The target is FhuR from Hyphomicrobiales, possibly a single domain of the protein: MHDLYGEGLLNALFAGLFDIGRPDGQRRRAPLSRRKLRLVTDYIDAHCLGKIRLADLAGLTGLSETATSHAFKAATGVPPHRWQMQARVRKIQAMMAHEQASLGDIAEATGFFDQAHLTRVFKSIVGLTPGAWMAAHRRQ

The starting binder is a nanobody (VHH) of 115 residues: EVQLVESGGGLVQAGESLRLSCAASGSIEDFNMVGWYRQPPGKQREGVAAILIGDEIEYAESVKGRFAISKANAKNTVYLQMNSLRPEDTAVYYCKVGRGLTYYWGQGTQVTVSS

In silico complex, binder last:
């Protein structure tokens, strides 16, 4: 079903009818269009190893920084910085699968403090240590 | 290109404090990480403390509770406050910053802790 409030309301989850932004508050907020959401997530995924400023994301959405953060969380369920951390973990998983690099080398290449730090962040997002994840996925 | 200049190293007695400074030639707000690493005599370089994306701070277990990292964006300077120093903290201390996928290191400053 198409968005009834213009392109800003074509965002993934909220394309369903009129159930957008049902907070206790009074004011409606324009959700991200599907296209703008993809621009933002693609940008975060492409730059996940570096510093991402909320202002850069706002430039992509055409909204204020605050509105961008809120609209992103409404569309994805997480704030942009959490999405970035998840993207970094996906990058690490790809490196472990393809590059055969040690976890220490991967941590250094991806801007983590050290291997122990990478392991803690990885486990907090994936639920397994990098080693356990590799063991489970290599058998497939 | 980013240039980093460390200062504040020296010789101190065990139990004393030192404060290291690292002045950056560019805005430190652009860095995805700023941190301190050290190389003890005869050992490989190891992490000490860092401020990472989202202002997350990490410390090596051996320095938790004794060292504190901070930064002053207006001065483009990163600090390491080192309290309750031990002879095991003797090392060359290096500032490291990351911008994008590129990392920059300072020349290092010697810290020597005598018993």
């Amino acid at each position: 079903m198409h968005d009834l409030y213009g392109e800003g309301l074509l965002n993934a989850l909220f394309a369903g009818l009129f159930d957008i932004g049902r907070p206790d508050g009074q004011r409606r907020r324009a959700p991200l269009s599907r296209r703008k959401l993809r621009l933002v997530t693609d940008y975060i995924d492409a730059h996940c190893l570096g510093k991402i400023r909320l202002a850069d994301l706002a430039g992509l959405t055409g909204l204020s920084e605050t509105a961008t953060s809120h609209a992103f969380k409404a569309a994805t369920g997480v704030p942009p910085h959490r999405w970035q951390m998840q993207a970094r973990v996906r990058k690490i998983q790809a490196m472990m699968a393809h590059e055969q690099a040690s976890l220490g080398d991967i941590a250094e290449a991806t801007g983590f403090f050290d291997q122990a730090h990478l392991t803690r962040v990885f486990k907090s997002i994936v639920g397994l240590t990098p080693g356990a994840w590799m063991a489970a996925h290599r058998r497939q | 290109e980013v240039q980093l200049v460390e200062s504040g190293g020296g010789l101190v007695q065990a139990g004393e404090s030192l404060r290291l400074s690292c002045a950056a030639s560019g805005s430190i707000e652009d860095f995805n990480m700023v941190g301190w690493y050290r190389q003890p005599p005869g050992k490989q370089r190891e992490g000490v403390a860092a401020i990472l994306i989202g202002d997350e701070i990490e410390y090596a277990e051996s320095v938790k509770g004794r060292f504190a990292i901070s930064k002053a964006n207006a001065k483009n300077t990163v600090y390491l406050q080192m309290n309750s120093l031990r002879p095991e903290d003797t090392a060359v201390y290096y500032c490291k910053v990351g911008r994008g996928l590129t990392y920059y290191w300072g020349q290092g400053t010697q810290v020597t802790v005598s018993s």

The site combines helices with two target loops, one running from L49 to R53 and the other from G111 to F113. Binder D30 forms a salt bridge with target R53, while binder N32 and Y37 hydrogen-bond to the backbone of target L49 and F113, respectively. The binder's CDR2 spans target Q84, R88, F113, H117 and R120, and its CDR3 reaches target L49 and G111.

Residues are numbered sequentially along each chain, not by an antibody scheme, and every mutation is in the binder. All structures and binding effects described here are computed predictions, not measurements.

The first design makes Y59L in CDR2, where the tyrosine only grazes target F113. It is predicted to bind more weakly and is set aside. The complex cannot be placed with confidence, so no contacts are available to explain the result.

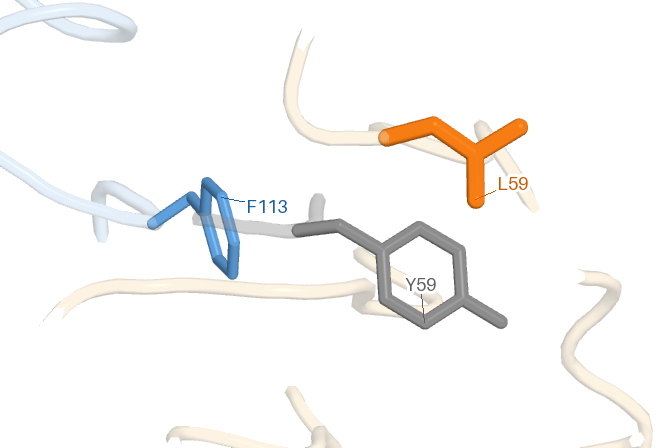
Y59L near target F113, with the old side chain in gray, the new one in orange and target residues in blue. In every panel, a dashed line is a polar contact in that particular model; the discussion ignores those that don't recur across predictions.

L52V/Y103N changes two loops. In CDR2, L52 rests against target H117, and in CDR3, Y103 lies against target G111 and hydrogen-bonds to its backbone. The pair outperforms the start in silico and becomes the working design. V52 keeps the H117 contact, while N103 bonds to the backbone of target E108. Binder M33 now meets target G111, and binder G100 forms a backbone hydrogen bond with target L49. Smaller side chains may let the binder settle closer, though neither mutation can be credited alone.

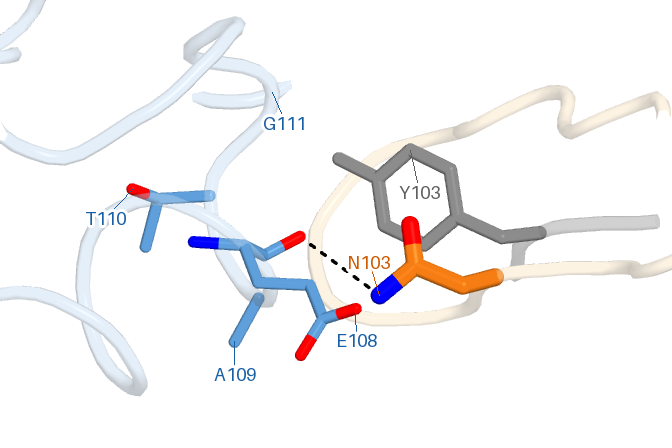
Y103N beside target E108, A109, T110 and G111.

N103M replaces the asparagine that bonds to the backbone of target E108. The modelled interaction gets weaker, and N103 stays. Methionine touches E108 but has no amide to donate a hydrogen bond, and the bond from binder G100 to target L49 also goes. A compact polar residue probably suits this exposed backbone better.

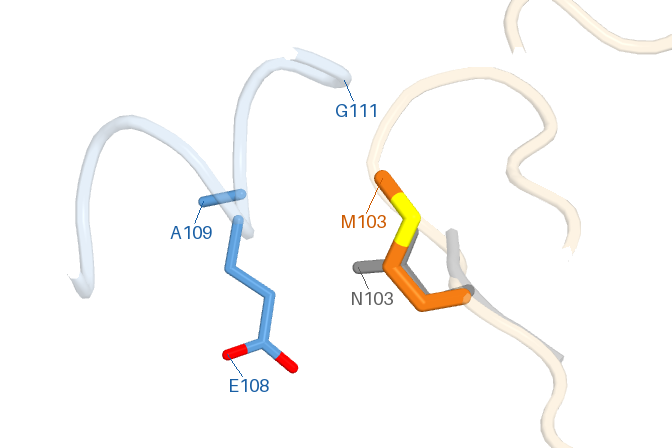
N103M with target E108, A109 and G111.

Y59T again alters the tyrosine at the edge of target F113. Predicted binding is about the same, and the working design keeps Y59. Threonine skims F113 just as lightly, suggesting that the ring adds little here. The bond between binder G100 and target L49 disappears without evident cost.

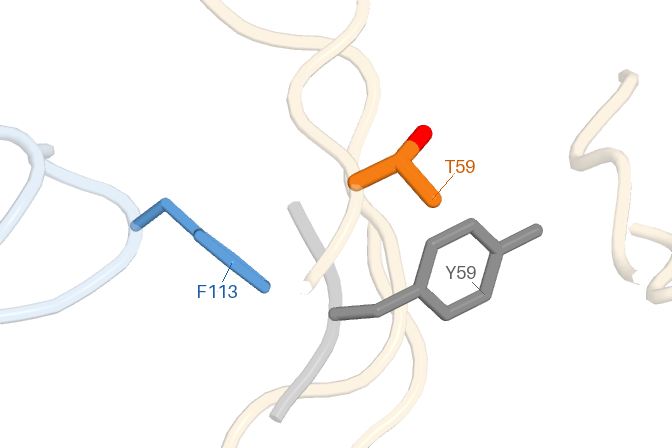
Y59T next to target F113.

In CDR2, E58 lies across target F113 and H117 and forms a salt bridge with target R120. With E58N, the design underperforms in silico and is dropped. Asparagine still touches both rings and makes a hydrogen bond to R120 in place of the salt bridge. Being one carbon shorter, it may span this surface less comfortably.

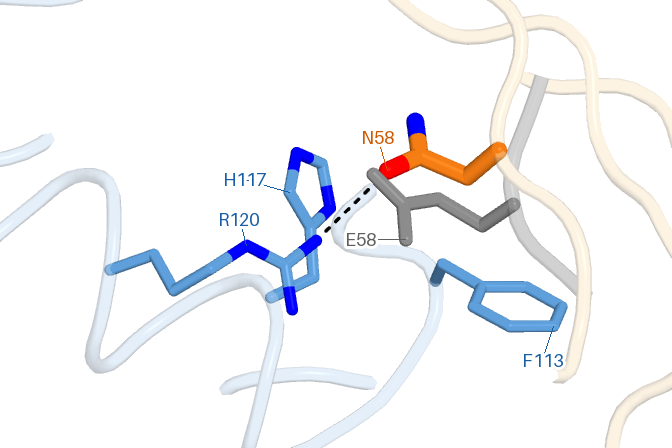
E58N with target F113, H117 and R120.

I53L changes the CDR2 residue that sits against target Q84 and R88. This design is predicted to bind more tightly, so L53 joins the working design. Leucine keeps both contacts, and the backbone of binder E29 gains a hydrogen bond to target K51. Moving the branch point away from the backbone may ease the fit while preserving a nonpolar surface.

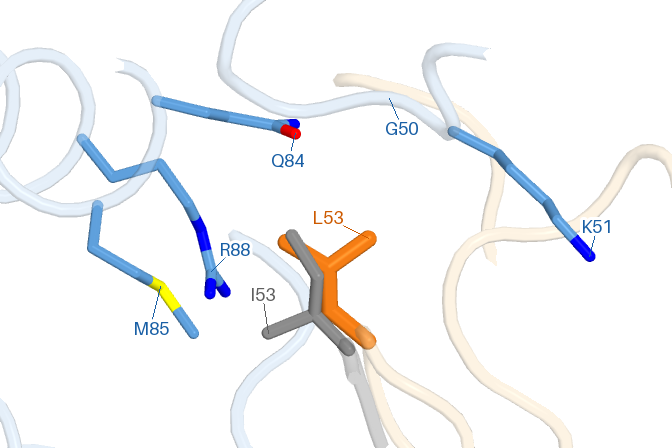
I53L among target G50, K51, Q84, M85 and R88.

Next door, G54 has no lasting contact with the target, and G54Y gives it a large side chain. The modelled interaction gets stronger, and Y54 is carried forward. The tyrosine lies against target H81 and M85 and hydrogen-bonds to target Q84, while binder L53 trades Q84 for target K51. An aromatic ring with a polar tip probably suits this partly nonpolar helix face, which glycine left uncovered.

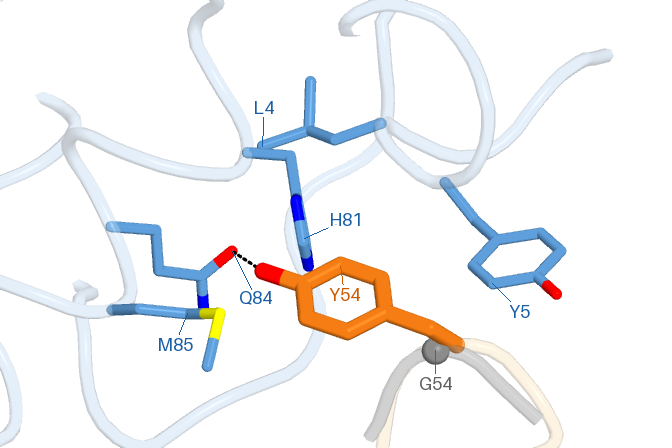
G54Y with target L4, Y5, H81, Q84 and M85.

D30E/Y54G lengthens the CDR1 acid paired with target R53 and removes the ring from target H81, Q84 and M85. It underperforms the working design in silico and is not kept. E30 preserves the salt bridge, but G54 holds no steady contact, and binder L53 leaves target K51. Since adding the tyrosine helped on its own, losing it is the likely cause, and the effect of D30E remains unresolved.

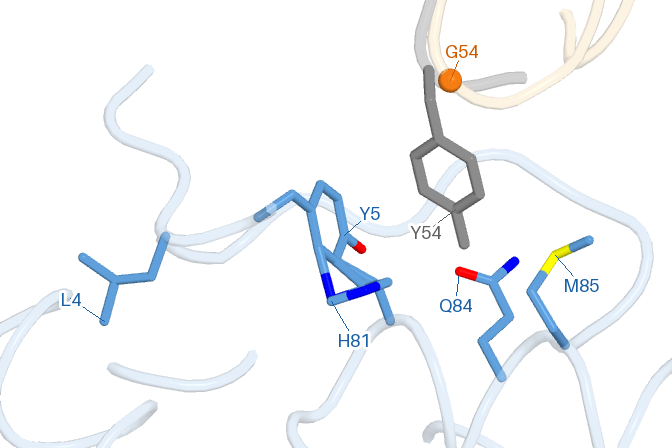
Y54G, from D30E/Y54G, beside target H81, Q84 and M85.

Y54G/L101G removes the same ring together with the CDR3 leucine that leans on target L49. Predicted binding is weaker, and both original residues stay. G54 again leaves the helix uncovered, and G101 only brushes target L49 and A109. Binder R45 loses a salt bridge to target E108, and binder K96 loses a hydrogen bond to that residue's backbone. The missing tyrosine could account for the decline, so the leucine's share is unclear.

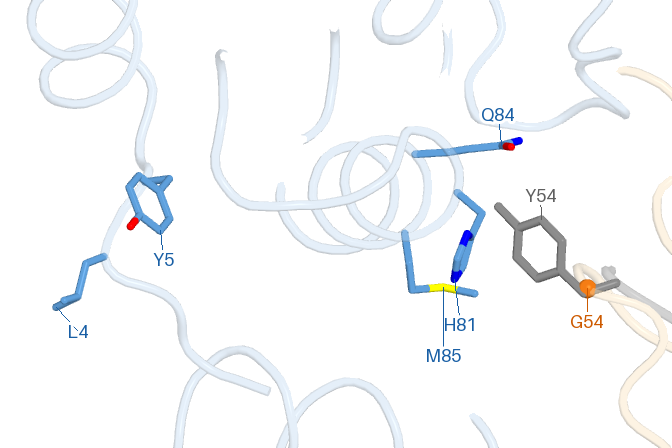
Y54G, from Y54G/L101G, facing target H81, Q84 and M85.

D55Q/G100L pairs a CDR2 aspartate that makes no steady contact with a CDR3 glycine lying just within reach of target L49, G50, A109 and T110. The modelled interaction gets much weaker, and the pair is discarded. Q55 finds no partner, L100 only skims L49 and G50, and binder R45 and W105 lose hold of target E108. A side chain at 100 may crowd a tight space or distort the loop, although D55Q could also contribute.

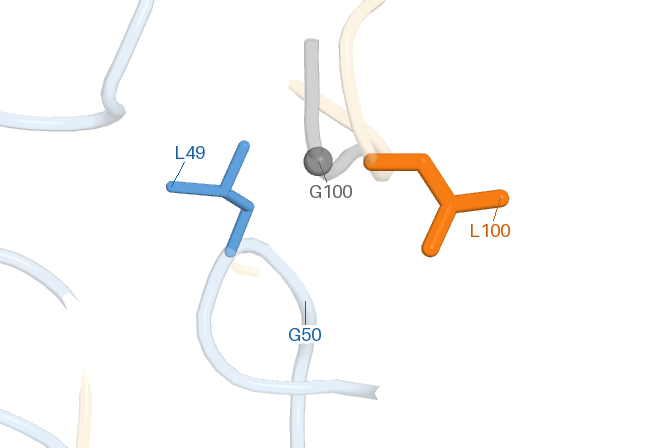
G100L near target L49 and G50.

Y54S puts a small hydroxyl side chain in place of the tyrosine that engages target H81, Q84 and M85. The design is predicted to bind more weakly, so Y54 remains. Serine hardly reaches H81, and binder L53 shifts from target K51 back to Q84. A hydroxyl alone seems insufficient without the ring's reach and surface.

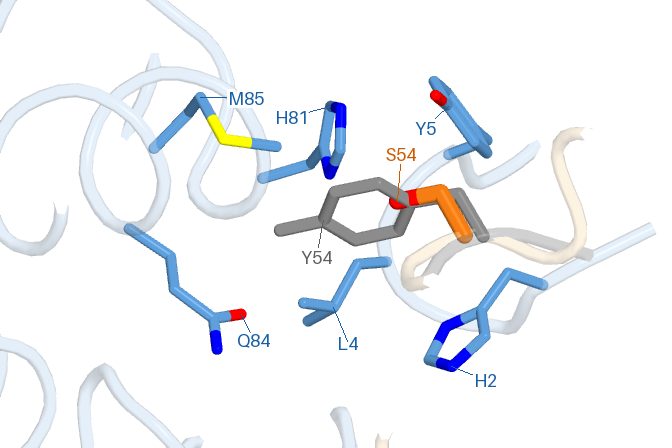
Y54S with target H81, Q84 and M85.

E58K reverses the charge of the residue that covers target F113 and H117 and pairs with target R120. In silico it performs about as well as the working design, which retains E58. Lysine keeps both ring contacts despite bringing a positive charge near R120, and binder N103 loses its bond to target E108. Taken with E58N, this suggests that side-chain length matters more here than the salt bridge.

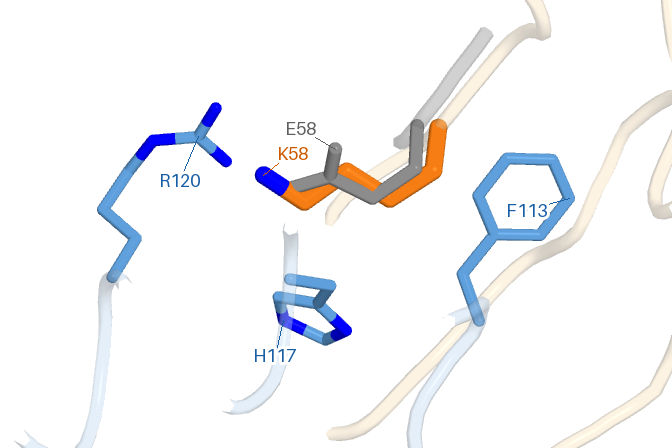
E58K against target F113, H117 and R120.

V52I adds a carbon to the valine resting on target H117. The modelled interaction weakens, and valine is kept. Although larger, isoleucine makes only glancing contact with target G111 and H117. The extra bulk may keep this part of CDR2 from seating properly.

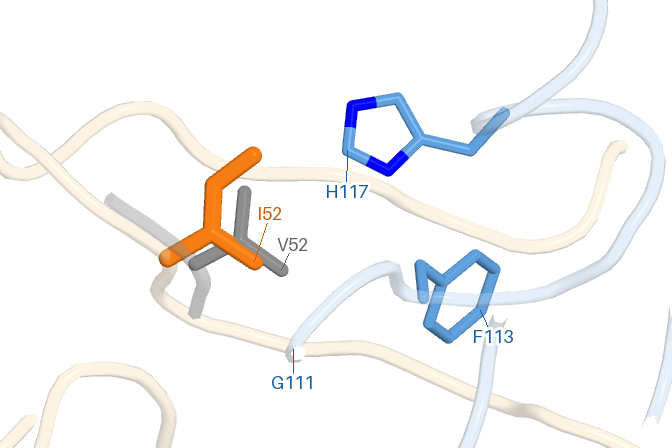
V52I near target G111, F113 and H117.

E58G strips away the side chain that spans target F113, H117 and R120. This design is predicted to bind much more weakly and is dropped. Glycine keeps only a faint touch on F113, and a new contact between binder L101 and target A109 does not compensate. Uncovering the two rings is a likely cause, perhaps compounded by a more flexible backbone.

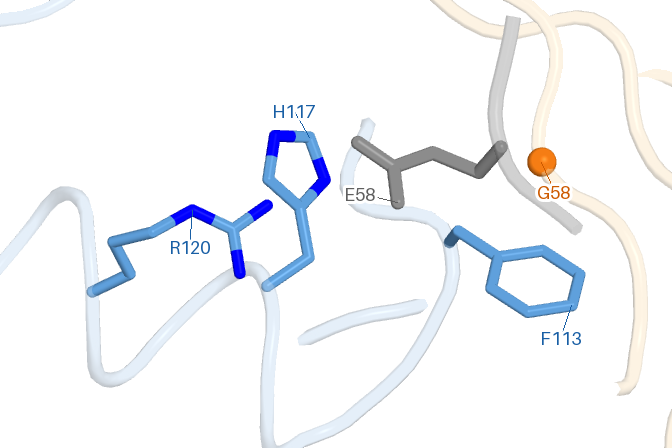
G replacing E at binder position 58 (E58G), beside target F113, H117 and R120.

G100I/L101D changes adjacent CDR3 residues: the glycine close to target L49, G50, A109 and T110, and the leucine on L49. The design underperforms by a wide margin in silico and goes no further. I100 presses against L49 and G50, but D101 has no stable contact, and binder R45, K96 and N103 all lose their bonds to target E108. Bulk at 100 may displace the loop, and a short acid is a poor partner for L49, but the two effects cannot be separated.

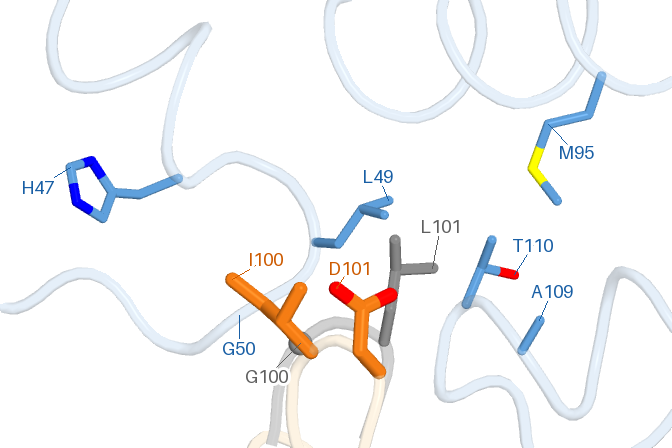
G100I/L101D with target L49, G50, A109 and T110.

L101K changes only the leucine against target L49. The modelled interaction is essentially unchanged, and the working design keeps L101. Lysine maintains the contact, probably through its hydrocarbon stem. Binder Y37 gains contact with target F113, while binder R45, K96 and W105 all let go of target E108. Losing those E108 contacts is therefore not enough by itself to explain the earlier declines.

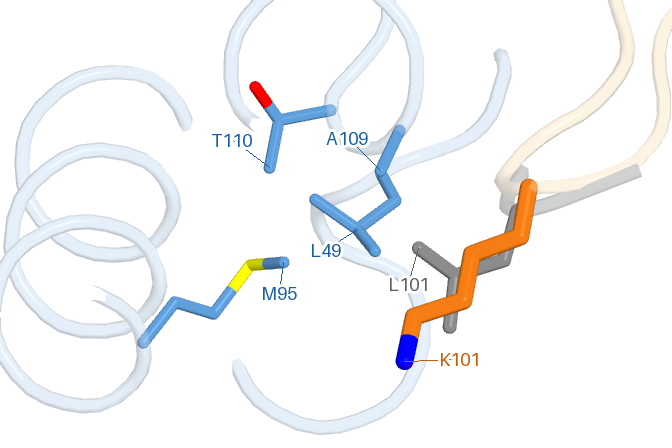
L101K beside target L49, M95, A109 and T110.

In CDR1, M33Y replaces the methionine lying on target G111. The design outperforms the working design in silico and takes its place. Tyrosine also covers G111, where the lack of a side chain may let a flat ring lie close to the backbone. Binder Y37 gives up its hydrogen bond to target F113 and meets target E108, binder N103 moves its bond from the backbone of E108 to that of target A109, and binder L53 leaves target K51. The gain may come from this wider resettling as much as from the ring.

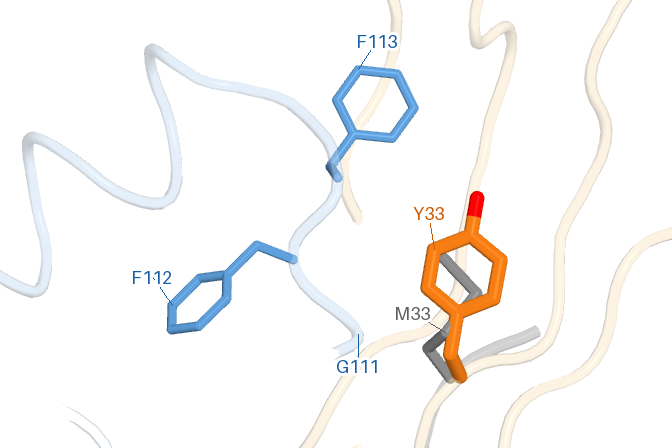
M33Y over target G111, F112 and F113.

K96H changes the lysine at the base of CDR3 that hydrogen-bonds to the backbone of target E108. It is predicted to bind far more weakly and is not adopted. No reliable arrangement of the complex emerges, so the cause is uncertain. Because L101K shed the same bond without penalty, the shorter, stiffer histidine may disturb the loop itself.

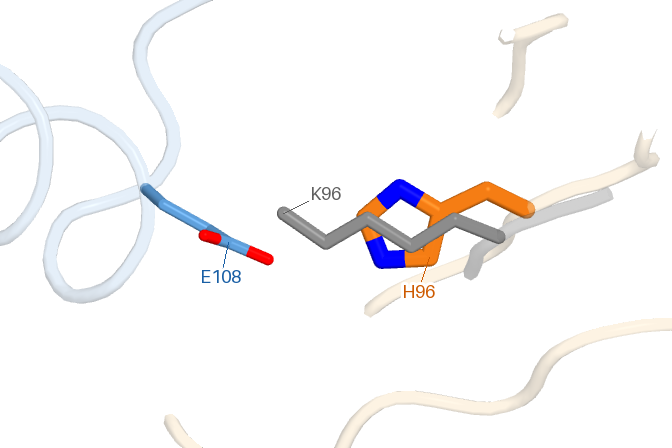
K96H near target E108.

The best design overall carries M33Y/L52V/I53L/G54Y/Y103N. It is predicted to bind much more tightly than the start, and its interface is modelled with confidence.

Its sequence is: EVQLVESGGGLVQAGESLRLSCAASGSIEDFNYVGWYRQPPGKQREGVAAIVLYDEIEYAESVKGRFAISKANAKNTVYLQMNSLRPEDTAVYYCKVGRGLTNYWGQGTQVTVSS

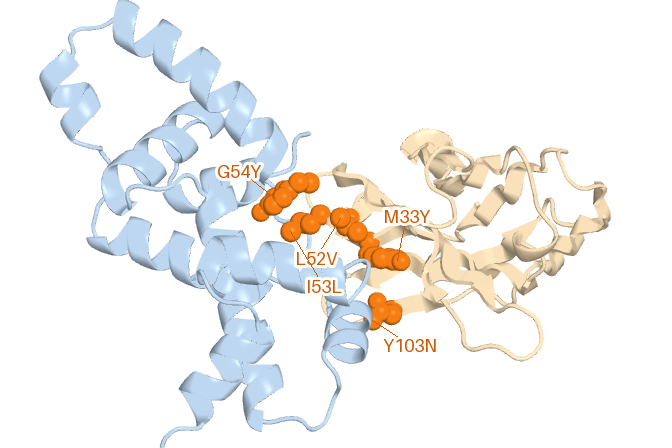
The final complex, with the target in pale blue, the binder in pale orange and side chains that differ from the start as orange spheres.

For this target, the predictions favor a binder that covers the site with well-fitted side chains. In CDR2, that means a compact valine at 52 against target H117, leucine at 53 against target R88, and tyrosine at 54 across target H81, Q84 and M85. Position 58 needs a long side chain over target F113 and H117, with either glutamate or lysine serving. Elsewhere, the models prefer tyrosine at 33 over target G111, a small polar residue at 103 near the backbone of target E108 and A109, and lysine at 96. Leucine or lysine at 101 can cover target L49. Binder D30 pairs with target R53 and binder N32 bonds to the backbone of target L49, though neither is tested alone.

The predictions argue against small residues at 54 or 58, isoleucine at 52, leucine at 59, histidine at 96 and methionine at 103. Glycine is the safer choice at 100, although the evidence against bulk there comes only from paired mutations. Several hydrogen bonds and salt bridges come and go with little modelled effect, so shape and coverage appear to be better guides here than any single polar contact.